Shaping a minibinder against a PRORP repeat region

The target was the pentacotripeptide-repeat region of a PRORP domain-containing protein from Phaseolus angularis: MLRLFQWASTQPNYSAHPSIFHELLGQLGRVGSVDSMLSLLNQMHSSACPVDESTFLIFLETYANFELHAEINIVIHLMEHDFALKPRTRFYNVALNLLVKANKLKLVETLHSKIVTDGVTPDVSTFIILIRALCKAH

The starting design was a 66-residue minibinder with three helices: MSEELTPEELREARELFERLRRRMGRRGDSLVRRVERGLQELLDDPEGFRRAVRELKRAVEELERQ

Structure prediction before any mutation:
Amino acid sequence: MLRLFQWASTQPNYSAHPSIFHELLGQLGRVGSVDSMLSLLNQMHSSACPVDESTFLIFLETYANFELHAEINIVIHLMEHDFALKPRTRFYNVALNLLVKANKLKLVETLHSKIVTDGVTPDVSTFIILIRALCKAH
Amino acid sequence: MSEELTPEELREARELFERLRRRMGRRGDSLVRRVERGLQELLDDPEGFRRAVRELKRAVEELERQ
Repeated sequence: MLRLFQWASTQPNYSAHPSIFHELLGQLGRVGSVDSMLSLLNQMHSSACPVDESTFLIFLETYANFELHAEINIVIHLMEHDFALKPRTRFYNVALNLLVKANKLKLVETLHSKIVTDGVTPDVSTFIILIRALCKAH
Repeated sequence: MSEELTPEELREARELFERLRRRMGRRGDSLVRRVERGLQELLDDPEGFRRAVRELKRAVEELERQ
């Protein structure tokens, strides 16, 4: 499926609905094929297919499932600089929660500092996640 | 219950942070400050603030039991 899709996406006048890209990204994510996921993401972008926060949530889940926690920062950098998408509270809460569950407390502190610097408004879920980090730091 | 936070509710939150600092010591200073800052951002959301304080209270009590 991926090779046929890649071939089709290079044809004149080809367009694909974002849900097709998200399905393929999910399939690649389940096997941890991050390089193929990044290649597919670039195809979404070059095809003028809308890329949004939900697209990058698929990457977050993949990175956490394969213990690529430091690489979550790379996802955020890509999102902001290549796609001009500023992560919002929900996205950051998902990322923070994944880091707390994995006991990556220094990464939690670093990511929380970025949230503050970016002026992103925390919510009750953000606070609860930080309390969980505190309990693990004991 | 009133929508506005009462002075008593604000004092409860401050007391919880003092108890938390005693348990965490210097190791937890960074995270405690981050949690305190987060709660301050909830002052405009009384229901969210009260929920957050309940979770903080549970965490402090669990830490004090150890």

The site lay on the target's C-terminal helices. Much of it was hydrophobic, including V124, F127, I128, L130, I131 and L134, with the polar E109 and H112 along one side and H138 at the end of the chain. The binder's second helix laid L31, V35, L39 and L42 across this surface, its first helix reached target L134, and its third ran from target V124 to H138.

Every structure and outcome here came from a prediction, and none was tested by experiment. Each variant was made from the running best, initially the starting design, and compared with it.

Introduced into the binder, L42→A/D45→A/R51→P/L56→I gave a predicted affinity that was severely compromised. Binder L42, on the second helix, had rested against target V124 and F127. Binder D45 in the following loop and R51 on the third helix had also met V124, while L56 grazed target I131. The variant could not be placed reliably on the target. Alanine would remove much of the leucine's hydrophobic surface, and proline tends to disrupt a helix, but neither could be blamed individually.

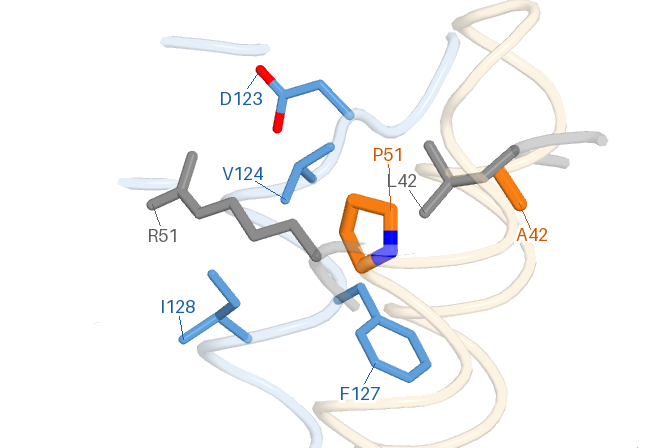
L42→A and R51→P, laid onto the earlier pose near target D123, V124, F127 and I128, with old side chains gray, new ones orange and target residues blue. Each close-up shows one of several predicted models, with close polar atoms joined by dashes; the text counts only contacts that most of the models share.

The A52→D variant was expected to bind much more weakly than the running best. Binder A52, on the third helix, had sat against the ring of target F127, and with aspartate there no dependable binding mode emerged. The likely problem was burying a negative charge against a nonpolar surface, where nothing could replace the water it gave up.

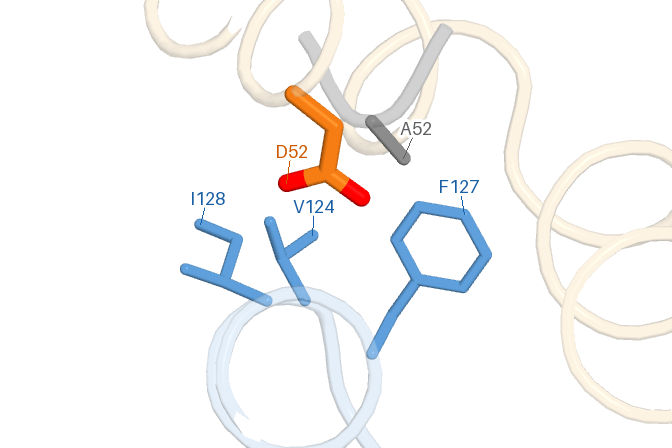
A52→D, laid onto the earlier pose beside target V124, F127 and I128.

Following R34→Q, the binder was predicted to hold the target about as tightly as the running best. Binder R34, on the second helix, had lain along target E109 and H112 and hydrogen bonded to H112, S113 and the backbone of E109. The glutamine met target F127 instead, with the binder in a different pose. This tie therefore did not show that glutamine could do the arginine's job, and the mutation was not kept.

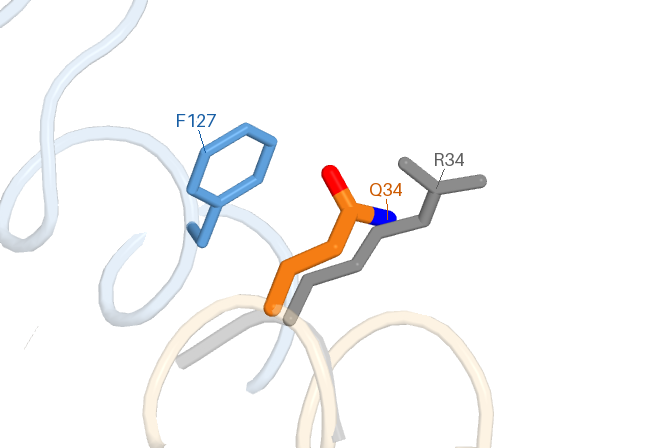
R34→Q near target F127, with the old binder laid onto the new pose.

The mutations S30→R/E41→Y/G48→I/L56→W brought a steep drop in predicted affinity. On the binder's second helix, S30 had brushed target E109 and E41 had leaned on target P122. On the third, G48 and L56 had made light contact with target V124 and I131. The variant's position on the target was left uncertain. Every replacement was larger than the original, so crowding was plausible, though its source could not be singled out.

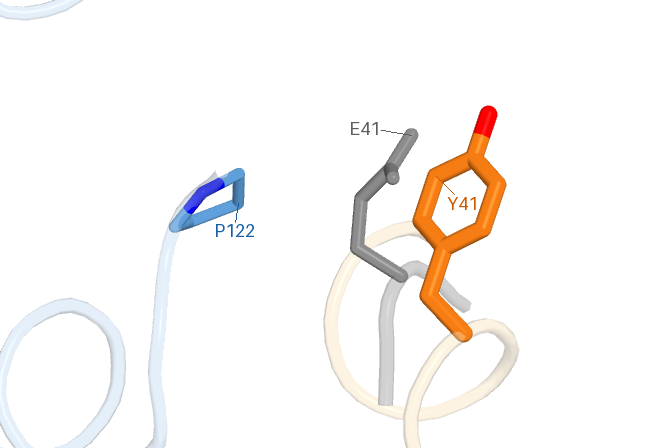
E41→Y beside target P122.

The E41→L variant showed stronger predicted binding and became the running best. Where the binder's glutamate had pressed against target P122, the leucine only skimmed P122 and F127. Elsewhere, binder E55 gained contact with target I131. With such light contacts, the benefit may have come from removing a charge at the rim of a hydrophobic patch, or from a small adjustment in how the helices sat.

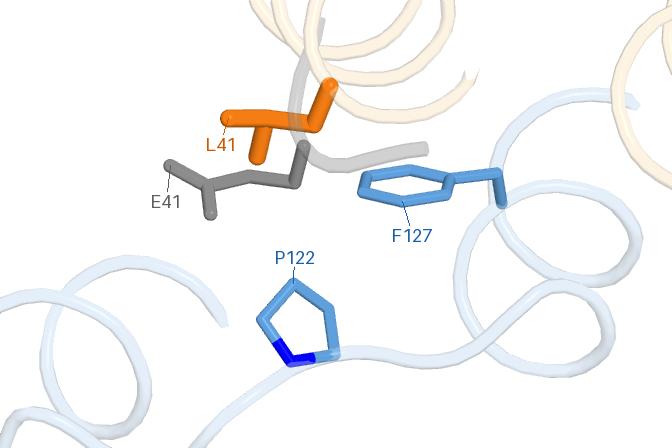
E41→L beside target P122 and F127.

After Q66→H, the modelled grip on the target was about the same. The binder's terminal glutamine had rested against target H138, whereas the histidine made only glancing contact with it. Chain ends are often mobile, which may be why loosening this contact mattered little. The running best kept its glutamine.

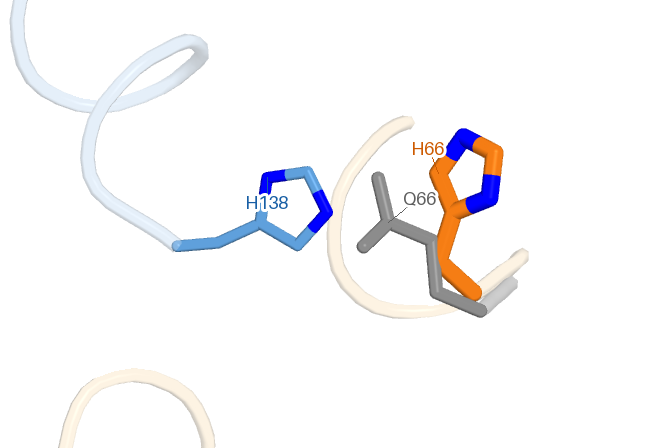
Q66→H beside target H138.

Placed in the binder, L31→Q sharply compromised the computed affinity. Binder L31, early in the second helix, had nestled against target A133 and L134, and the glutamine variant found no convincing pose. Glutamine is roughly as large as leucine, but its amide needs hydrogen-bonding partners that those side chains cannot supply. The result suggested that this position needed a hydrophobic side chain.

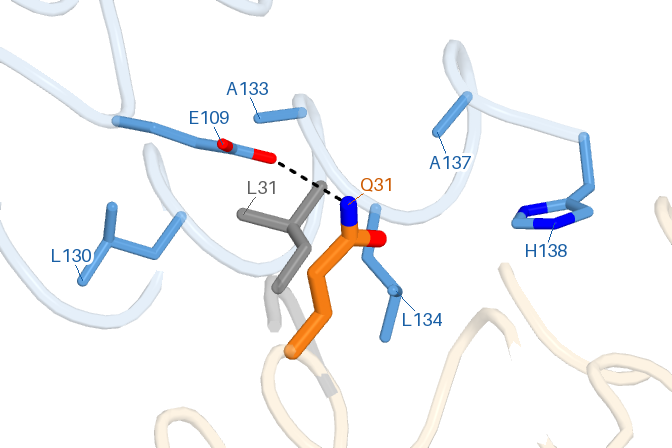
L31→Q among target E109, L130, A133, L134, A137 and H138.

The V32→I variant was predicted to bind more strongly and took over as the running best, with L41 carried along. Binder position 32, on the second helix, touched target L134 only lightly both before and after. Isoleucine adds one carbon while keeping valine's branched, nonpolar character, and it may have improved the local fit, but the contacts did not explain the gain.

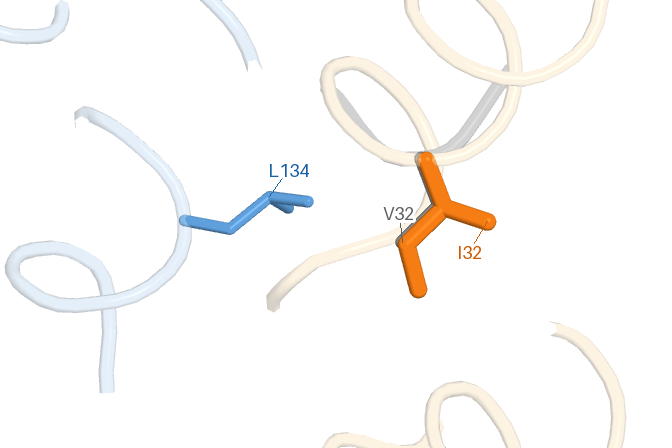
V32→I beside target L134.

Following R27→N/D45→F/G48→L/Q66→Y, the binder was expected to bind far less tightly. Its loop residue R27 had grazed target H138, and its Q66 had hydrogen bonded to the same histidine. At the other end of the site, binder D45 and G48 had both brushed target V124. No trustworthy pose was obtained. The variant had altered polar contacts at one end and added bulk at the other, and either could have been responsible.

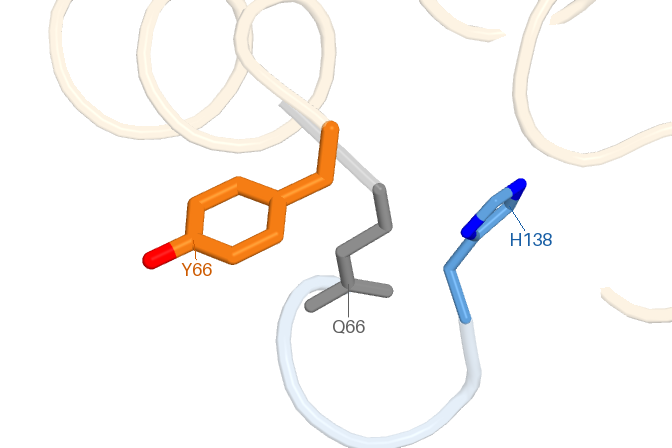
Q66→Y beside target H138.

On its own, V35→M gave a much poorer predicted affinity. Binder V35 had sat in the middle of the interface, reaching from the second helix to target L130, I131 and L134. The methionine variant could not be positioned with any certainty. Since both residues are hydrophobic, shape was the probable issue: a long, flexible side chain may not have fitted a space that suited compact valine.

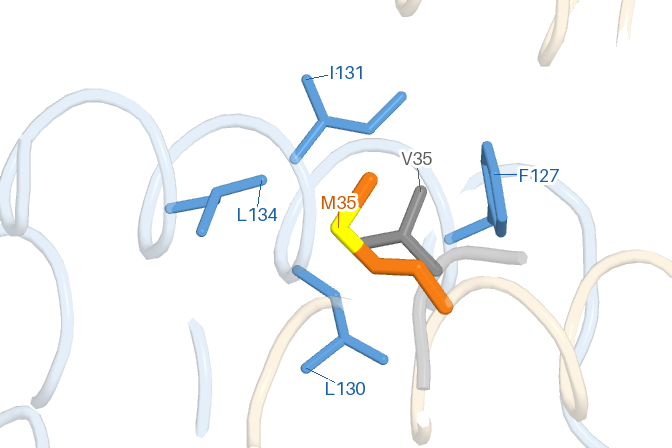
V35→M among target F127, L130, I131 and L134.

The R34→L variant showed far weaker modelled binding than the running best. The binder's leucine still lay against target E109 and H112, but it could not make the arginine's hydrogen bonds to H112 and S113. Binder S30 picked up a hydrogen bond to target E109, while binder E55 lost its contact with target I131. A sizeable nonpolar group seemed a poor match for this polar edge when it left those neighbors without partners.

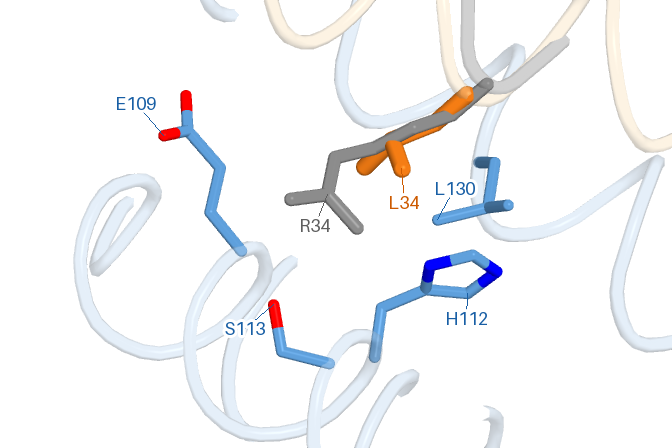
R34→L near target E109, H112, S113 and L130.

With L20→M, the binder was expected to bind about as tightly as before. On its first helix, L20 had just reached target L134, and the longer methionine settled against it more fully. That extra contact brought no clear benefit, suggesting some tolerance at this peripheral position. The mutation was not carried forward.

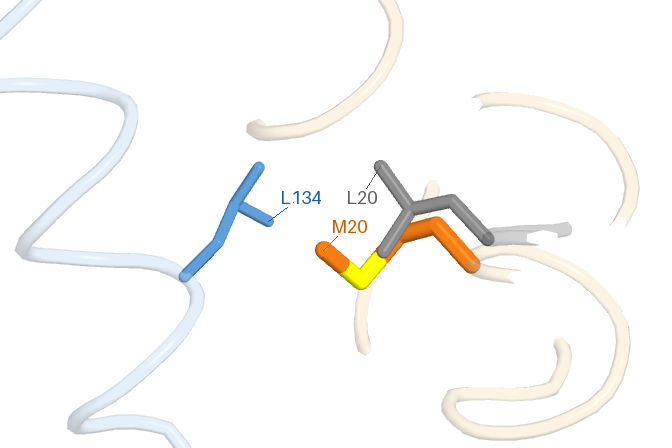
L20→M beside target L134.

Introduced into the binder's third helix, L63→V left the predicted affinity essentially unchanged. The leucine had leaned on target H138, while the shorter valine made no lasting contact with the target. As with binder position 66, a side chain's contact with the terminal histidine appeared dispensable when changed alone. The running best retained L63.

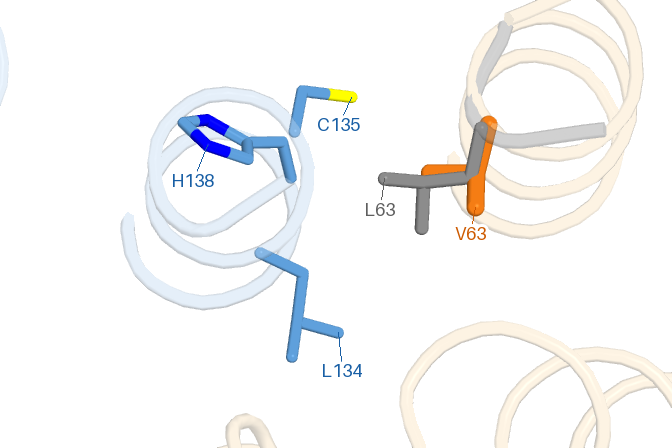
L63→V near target L134, C135 and H138.

The R27→N/R34→H/L42→M/A52→L variant was predicted to bind much more weakly. In the binder, N27 lost touch with the target, H34 kept a hydrogen bond to target H112 but none to S113, and M42 held target V124 but not F127. Binder L52 spread across target F127, I128 and I131.

Other contacts shifted too. Binder M24, I32 and L63 gained target H138, L134 and C135, respectively, while binder L31, V35 and L56 lost target A133, L134 and I131. The new contacts evidently did not compensate for whatever was disturbed, and no one mutation could be held responsible.

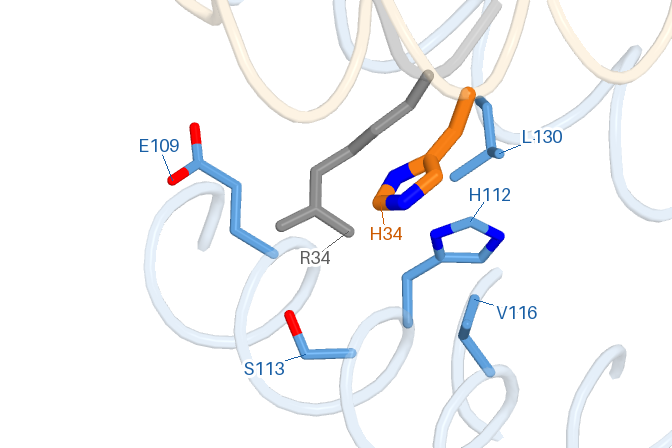
R34→H near target E109, H112, S113, V116 and L130.

Following L31→P, predicted binding was far looser. The binder's leucine had reached target E109, A133 and L134, whereas the proline met target I131 in a different pose. Proline lacks both leucine's reach and the backbone NH that helps hold a helix together. Together with the glutamine result, this suggested that position 31 needed a nonpolar side chain long enough to reach its partners.

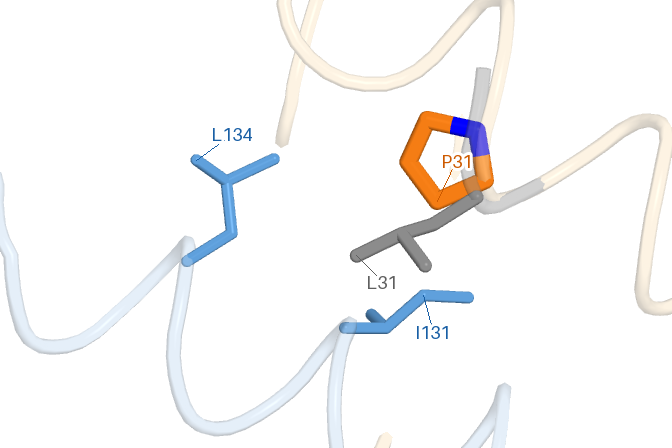
L31→P near target I131 and L134, with the old binder laid onto the new pose.

The mutation G38→H reduced the computed affinity greatly. Binder G38, on the second helix, had made only slight contact with target F127. The histidine hydrogen bonded to target H112 and also met P122, F127 and L130. Binder M24 and R27 gained contacts at the target's C-terminus, while binder E55 lost target I131. The contacts alone did not explain so large a decline, though glycine may have allowed a close approach that a ring obstructed.

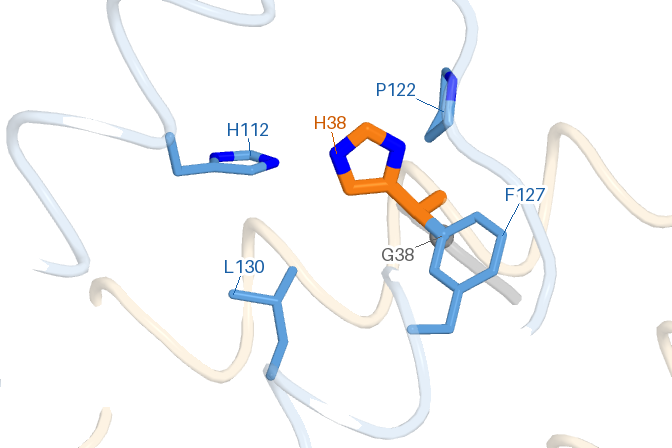
G38→H among target H112, P122, F127 and L130.

The R34→F variant was expected to bind far more weakly than the running best. The binder's new ring met target H112, V116, P122, F127 and L130, but the arginine's hydrogen bonds were gone. Binder L31 gained target H112 and lost A133, and target L134 gained binder I32 while losing M24 and V35. As with leucine, nonpolar bulk at position 34 seemed to unsettle the surrounding fit.

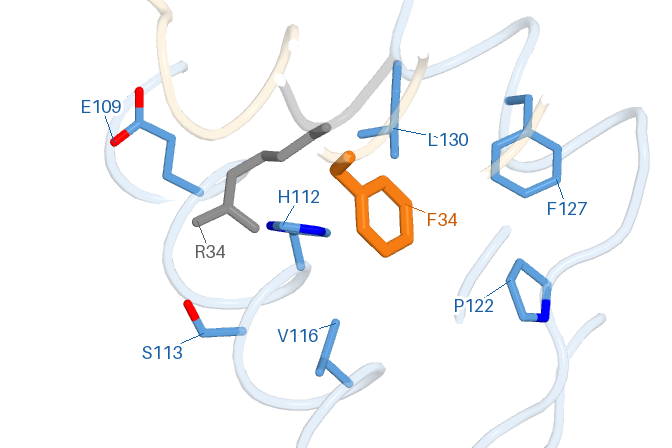
R34→F among target E109, H112, S113, V116, P122, F127 and L130.

Following M1→E/R34→A/G48→A/A52→V, the binder was predicted to bind more tightly, and this variant became the running best. Binder position 1 stayed clear of the target. Binder A34 gave up the arginine's hydrogen bonds and only brushed target H112, F127 and L130. Binder A48 remained lightly against target V124, while V52 rested on target F127, where the alanine had by then only grazed I131.

Binder R27 also gained hydrogen bonds to the backbone of target A137 and H138, although binder M24, L31 and V35 lost target A137, A133 and L134, respectively. Valine plausibly suited the aromatic surface, and alanine favors a helix more than glycine does, but no mutation could claim the credit alone. The result did show that the hydrogen bonds at position 34 were not essential in this combination.

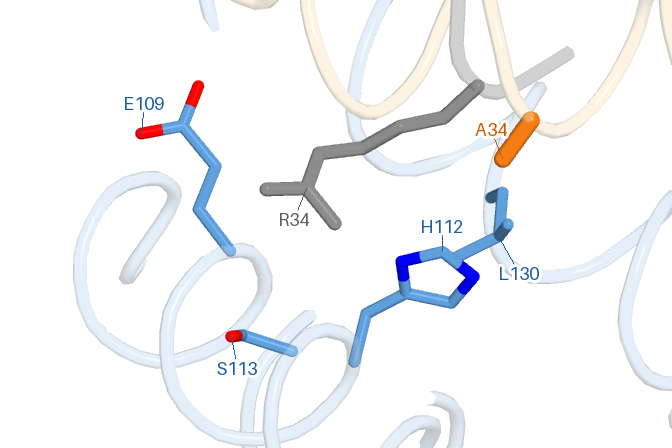
R34→A near target E109, H112, S113 and L130.

The best design overall carried M1→E/V32→I/R34→A/E41→L/G48→A/A52→V. It had a confidently modelled interface and far stronger predicted binding than the start: ESEELTPEELREARELFERLRRRMGRRGDSLIRAVERGLQLLLDDPEAFRRVVRELKRAVEELERQ

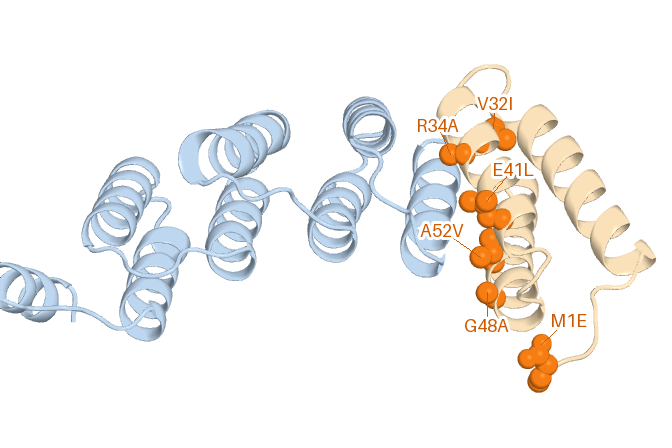
The final complex, with the target pale blue, the binder pale orange and the side chains that differ from the start as orange spheres.

Taken together, the predictions favored a closely fitted hydrophobic core. Binder leucine 31 covered target V108, E109, H112 and L134, compact valine 35 met target L130 and I131, and binder M24 and I32 flanked target L134. Binder L42, V52 and L56 extended the core over target V124, F127 and I131. Leucine was preferred to glutamate at binder position 41, and small nonpolar residues suited position 52.

Polar contacts framed this core, with binder R27 and Q66 bonding to the target's C-terminus, the backbone of binder G28 to target E109, and binder E55 forming a salt bridge with target R132. Binder positions 20, 63 and 66 tolerated the single changes tried. Position 34 accommodated arginine or, in the final combination, alanine, while glutamine came with a different pose.

The predictions argued against glutamine or proline at binder position 31, a longer side chain at 35, a ring at 38, large nonpolar residues at 34 and a negative charge at 52. They favored modest side chains that fitted the surface over large ones that simply touched more of it.